The target is an SgcJ/EcaC family oxidoreductase from Inquilinus.

Target sequence: MSDAAPHPEALFERYQARWQAGDMPGWAELFTEDADFVIWRGLWWKGRGEILAGHQAVDAFIRGQFAAYRVEPLRIRSLTPAVAVAHAAWRWPGFREDAQAPAEDRTGLVSMVLSRDDGWRISASHNTRTA

Starting minibinder sequence: MSRNERLFEAIYTLIQEAKEDPELKDLVKTPEGQVKFFKYFFDAVKNGEDGKEAFIELAKKSKDPEVRELGEELES

Predicted complex (target, then binder):
Amino acid sequence: MSDAAPHPEALFERYQARWQAGDMPGWAELFTEDADFVIWRGLWWKGRGEILAGHQAVDAFIRGQFAAYRVEPLRIRSLTPAVAVAHAAWRWPGFREDAQAPAEDRTGLVSMVLSRDDGWRISASHNTRTA
Amino acid sequence: MSRNERLFEAIYTLIQEAKEDPELKDLVKTPEGQVKFFKYFFDAVKNGEDGKEAFIELAKKSKDPEVRELGEELES
């Protein structure tokens, strides 16, 4: 069960916390029902259901490494009282793709459109990897 | 790009193509079906198990040349 965030900054706190807990259903509730999520190389998940399914599928190589994930908003800019644009950096230090793989520090940027109804949710995301 | 990332993207490309295939679309119609499809083929290829040959057949027929290349590599 999710709740919409009271202000845009709370979205990022919940985004990080739910990801770190491995709570993908709770994390997906931060998105609007019809949200768009585009990831690097152009994969496009349409709607909360596909966003959740795509992130559950990556469990195959996350292998319980949720706690190290970090996200930090870099800029949140209100366009209207009900619409904002945000850019955030994410990092995943010490990530191993599988048990024998060397550890690596993955990083990226996510750009978002945030919208407010009874609270703030993510209505669009574009995620890219920087390293 | 890592082998696991190539496989991830290839399976998701096949899911998008399956959505347009009258014989496969029901398997990937729901998000739950897409997860089952992904995990089945990811595990089959990763572990060299049943299903790997079916993945290779699908990959070799893909409209995406990188997915076809992966299928050819796995067949060899």

Everything we say about binding, structures and outcomes alike, comes from computation rather than measurement.

## Trial 1: E9D/Q34M

We begin with binder E9, in helix 1, which forms a salt bridge with target R41, and binder Q34, in helix 3, which grazes target E50. Mutating both gives a large predicted gain, and this becomes the working design. D9 keeps the bridge and adds target L43, while M34 lies against target W45, E50 and A53. Better nonpolar packing may be the reason, but we cannot credit either mutation alone.

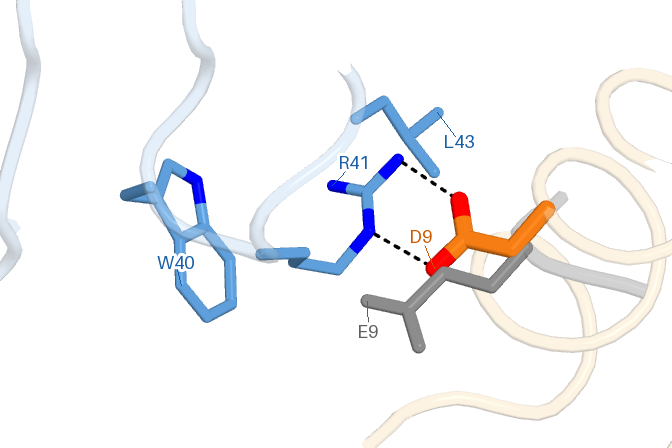
E9D beside target W40, R41 and L43, with the old side chain gray, the new one orange and target residues blue. Only one of the repeated predictions is pictured each time, with dashes for its possible hydrogen bonds; the text counts only contacts that most of the models share.

## Trial 2: K39H

Binder K39, in helix 3, brushes target Q56 and A57. With histidine here, the design is predicted to bind worse, so lysine stays. H39 rests on A57, and binder M34 and F38 lose target W45, though these shifts offer no firm explanation.

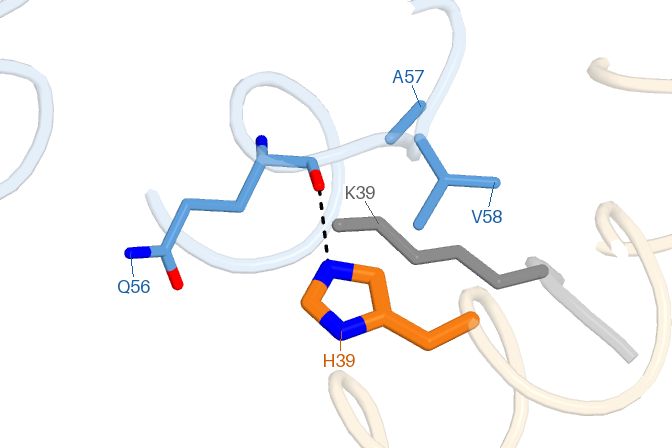
K39H with target Q56, A57 and V58.

## Trial 3: Y12F

Binder Y12, in helix 1, touches target L43, W44 and W45 and hydrogen-bonds to the W44 backbone. Removing its hydroxyl is expected to help, and F12 joins the working design. The ring now spans target L43, W45, A53, G54 and A57, while binder Q16 hydrogen-bonds to the W44 backbone and target E50. Without a hydroxyl to satisfy, the ring probably settles further into this nonpolar patch.

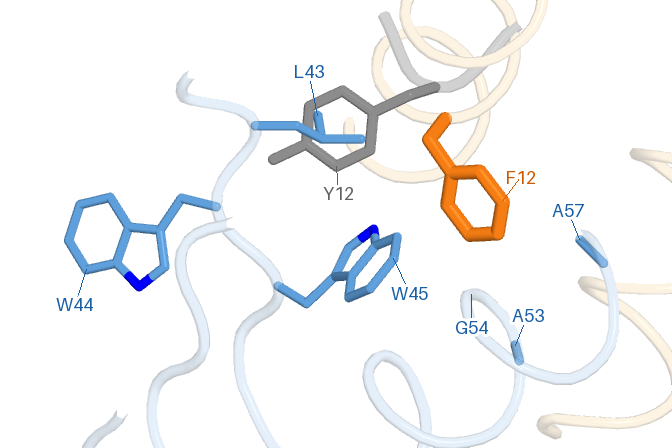
Y12F among target L43, W44, W45, A53, G54 and A57.

## Trial 4: K29A

Binder K29, in helix 2, has no lasting contact with the target. Alanine leaves predicted binding about the same and is not adopted. It makes no lasting contact either, so this position probably contributes little.

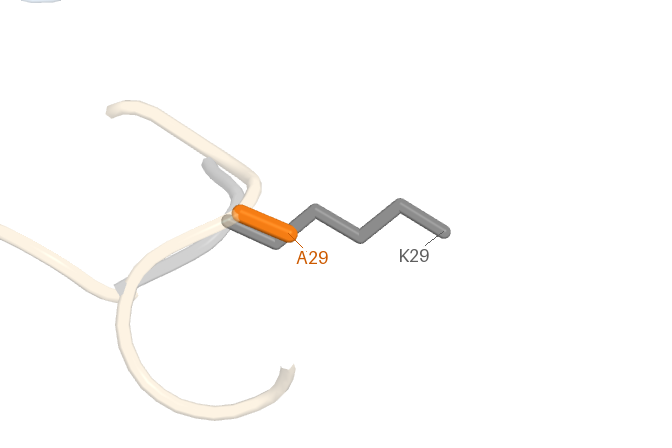
K29A, with no target residue near enough to draw.

## Trial 5: E5D/F12L

Binder E5, in helix 1, lies against target W40 and R41 and forms salt bridges with R41 and R106. Binder F12 covers the nonpolar patch. Changing both brings a large predicted loss, and we keep neither. The binder can no longer be placed reliably, so we cannot tell whether the shorter acid, the missing ring or both are responsible.

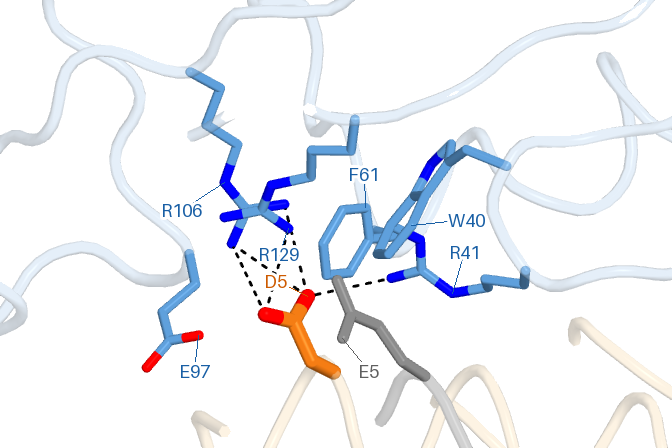
E5D with target W40, R41, F61, E97, R106 and R129.

## Trial 6: K39F

Binder K39 has no persistent target contact in the current working design. Phenylalanine is expected to make little difference, and lysine remains. F39 does reach target A57 and A60, so an added contact need not improve the prediction.

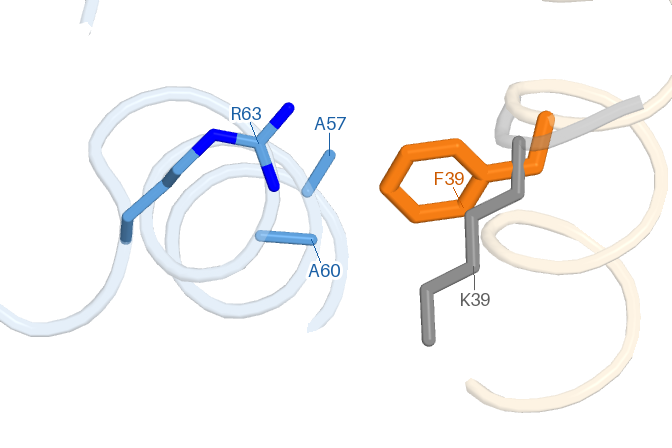
K39F near target A57, A60 and R63.

## Trial 7: E5V/F8H

Binder E5 bridges target R41 and R106, and binder F8, a helical turn away, sits against target W45, G54, A57 and V58. The double mutant is predicted to bind far worse and is dropped. V5 touches R41 but cannot form salt bridges, and H8 trades the nonpolar contacts for a hydrogen bond to the G54 backbone. Either change could account for the result.

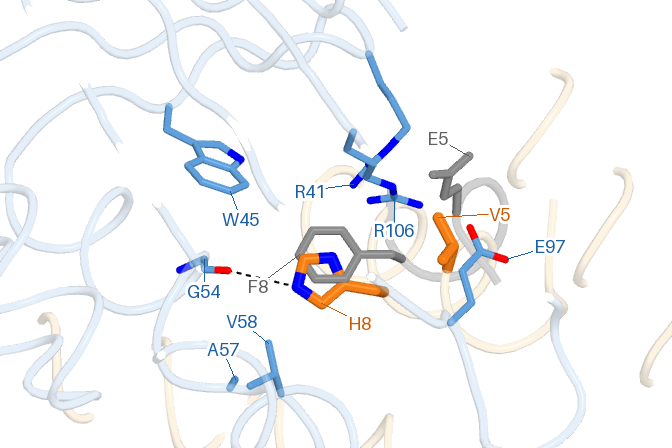
E5V/F8H with target R41, W45, G54, A57, V58, E97 and R106.

## Trial 8: T13Y

Binder T13, in helix 1, only skims target L43. Predicted binding is essentially unchanged with tyrosine, so we keep threonine. Y13 leans on L43, perhaps too peripherally to matter.

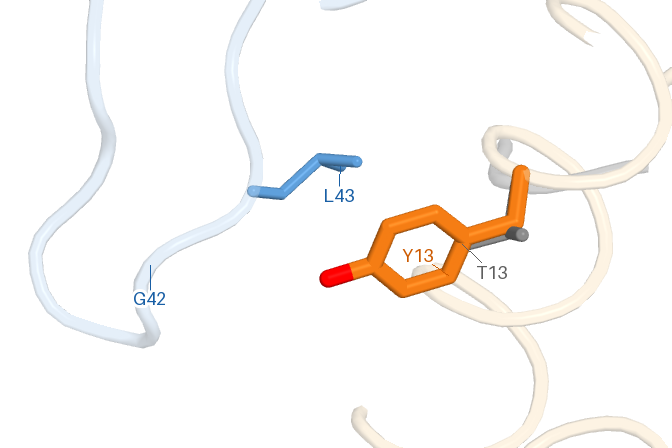
T13Y beside target G42 and L43.

## Trial 9: F8R/F42W

Binder F8 lies on the nonpolar patch, and binder F42, in helix 3, meets target F61. Replacing both is expected to hurt badly, and the working design stands. R8 merely grazes target A57 and E97, while W42 meets target D59 instead of F61. A charged side chain probably suits the patch poorly, but the two effects cannot be separated.

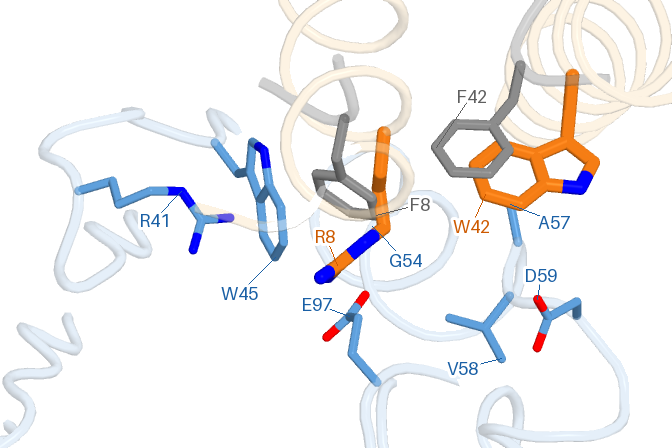
F8R/F42W with target R41, W45, G54, A57, V58, D59 and E97.

## Trial 10: E5R/F38Y

Binder E5 pairs with target arginines but also sits near target E97, a like charge. Binder F38, in helix 3, rests on target A57. This pair of mutations produces a large predicted loss and is set aside. R5 bridges to E97 but faces the positive charges of target R41, R106 and R129, while Y38 adds target A53. Repulsion is a plausible cause, though Y38 may contribute.

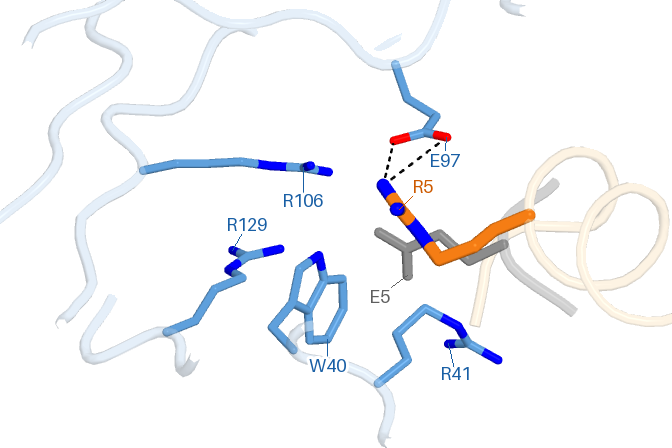
E5R with target W40, R41, E97, R106 and R129.

## Trial 11: S2N

Binder S2, in the N-terminal loop, hydrogen-bonds to target E97. Asparagine yields a predicted gain and enters the working design. N2 only brushes E97, while binder M34 gains target G49 and binder F42 loses target F61. These contacts do not explain the improvement.

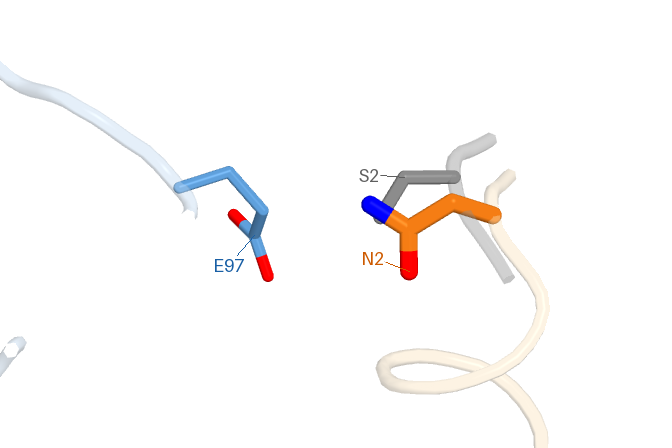
S2N beside target E97.

## Trial 12: F8L

Binder F8 now touches target L43, W45, G54, A57 and V58. With leucine, the design is predicted to bind much worse, so F8 stays. L8 scarcely reaches A57 and V58, and binder F12 loses target A53, G54 and A57. Being hydrophobic seems insufficient: the broad ring probably fills the space and helps seat its neighbor.

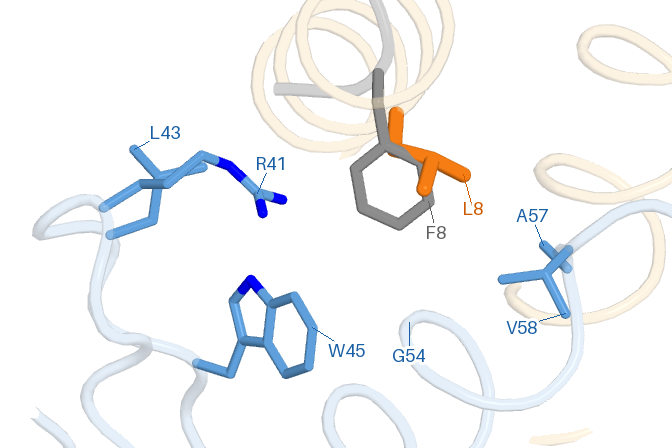
F8L among target R41, L43, W45, G54, A57 and V58.

## Trial 13: Q16V

Binder Q16, in helix 1, hydrogen-bonds to target E50 and the target W44 backbone. Valine is expected to hurt and is not kept. V16 makes neither bond and only skims E50. A branched, nonpolar side chain may be a poor match for these polar groups.

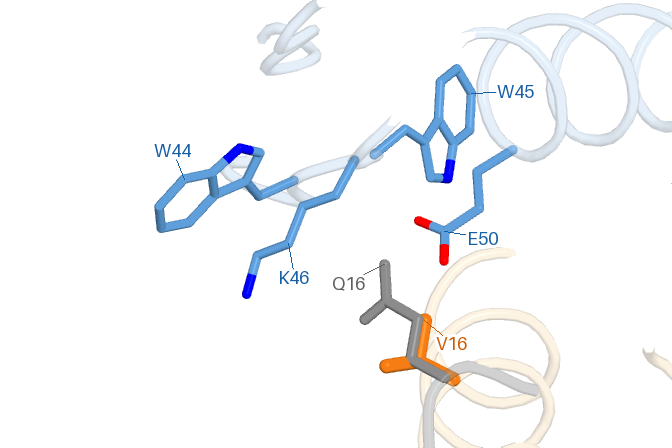
Q16V with target W44, W45, K46 and E50.

## Trial 14: Q16S

Next we give binder Q16, with the same hydrogen bonds, a serine replacement. Predicted binding holds about level, and glutamine remains. S16 grazes target K46 and E50, while binder K19 gains a hydrogen bond to the K46 backbone. Glutamine's bonds therefore look dispensable when the replacement is small and polar, perhaps because K19 compensates.

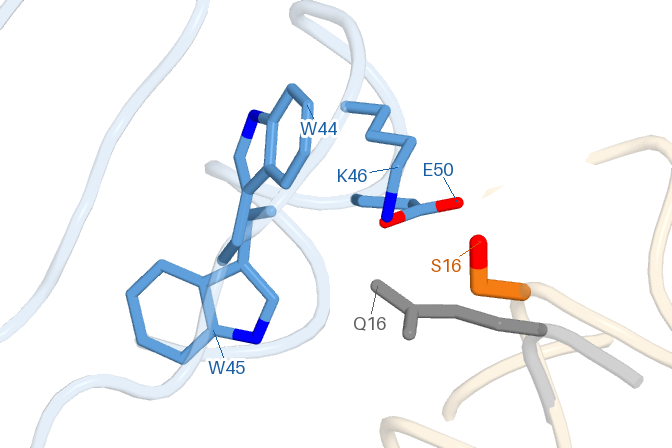
Q16S with target W44, W45, K46 and E50.

## Trial 15: D9F

Binder D9 forms a salt bridge with target R41 and touches target L43. Phenylalanine causes a large predicted loss, so we retain aspartate. F9 contacts target I39, W40, R41 and L43, but the binder shifts, and binder E5 also loses its bridge to R41. That arginine probably needs acidic partners more than added nonpolar surface.

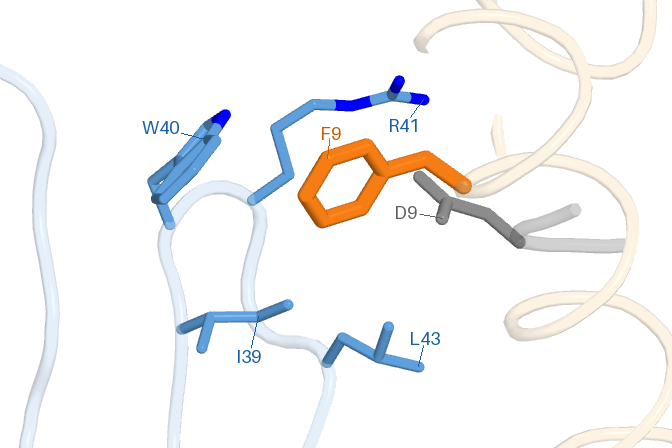
D9F with target I39, W40, R41 and L43.

## Trial 16: Q16Y

We return to binder Q16, between target E50 and the W44 backbone. The tyrosine variant is predicted to bind far worse and is discarded. Y16 keeps hydrogen bonds to both and adds target W45, but binder F8, F12 and K19 lose contact with target G54, A53 and E50, respectively. The bulky ring probably displaces its neighbors.

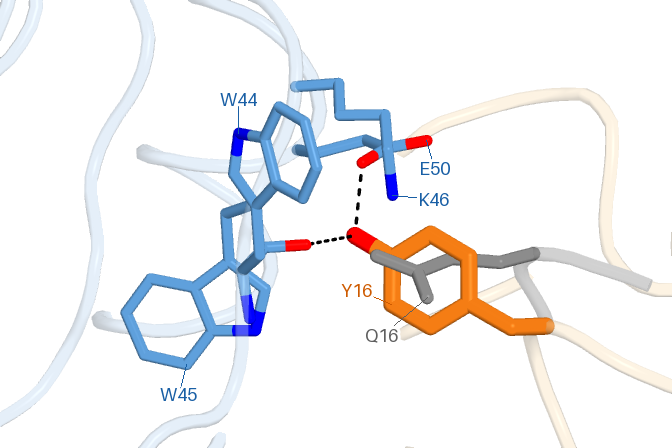
Q16Y with target W44, W45, K46 and E50.

## Trial 17: F12M

Binder F12 stretches from target L43 and W45 across A53, G54 and A57. Methionine is expected to hurt greatly, and F12 stays. M12 holds only L43 and W45, suggesting that a flexible chain cannot cover the target helix as the flat ring does.

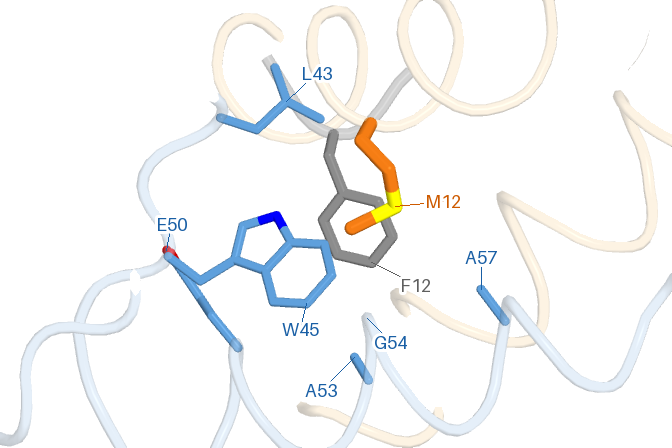
F12M with target L43, W45, E50, A53, G54 and A57.

## What the target wants

The best design overall comes from trial 11 and carries S2N/E9D/Y12F/Q34M. It is predicted to bind far better than the start, with a confidently modelled interface.

Final sequence: MNRNERLFDAIFTLIQEAKEDPELKDLVKTPEGMVKFFKYFFDAVKNGEDGKEAFIELAKKSKDPEVRELGEELES

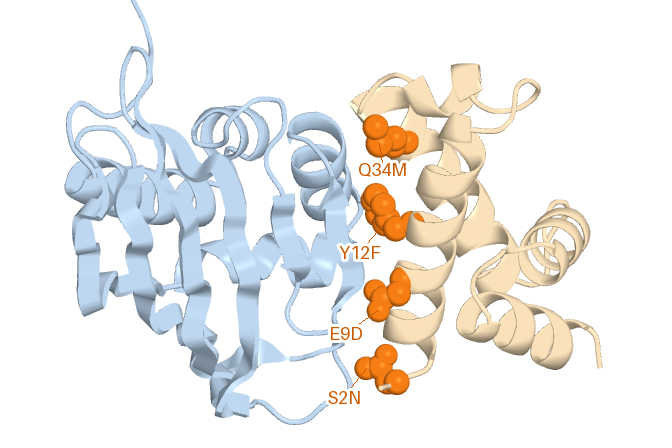
The final complex, with the target pale blue, the binder pale orange and side chains that differ from the start as orange spheres.

The predictions favor phenylalanine at binder positions 8 and 12, covering the patch formed by target L43, W45, A53, G54, A57 and V58. Binder P31, M34, V35 and F38 add nonpolar contacts along the target helix.

Beside this patch, they favor acids: binder D9 against target R41, and E5 against R41 and R106, although E5 is never changed alone. Binder position 16 accepts glutamine or serine, and nearby K19 pairs with target E50. Asparagine is favored at binder position 2 for unclear reasons, while the changes tried at 13, 29 and 39 bring no predicted gain.

Above all, the predictions argue against losing either central ring, replacing the acid at binder position 9 with a bulky hydrophobe, or putting valine or tyrosine at position 16.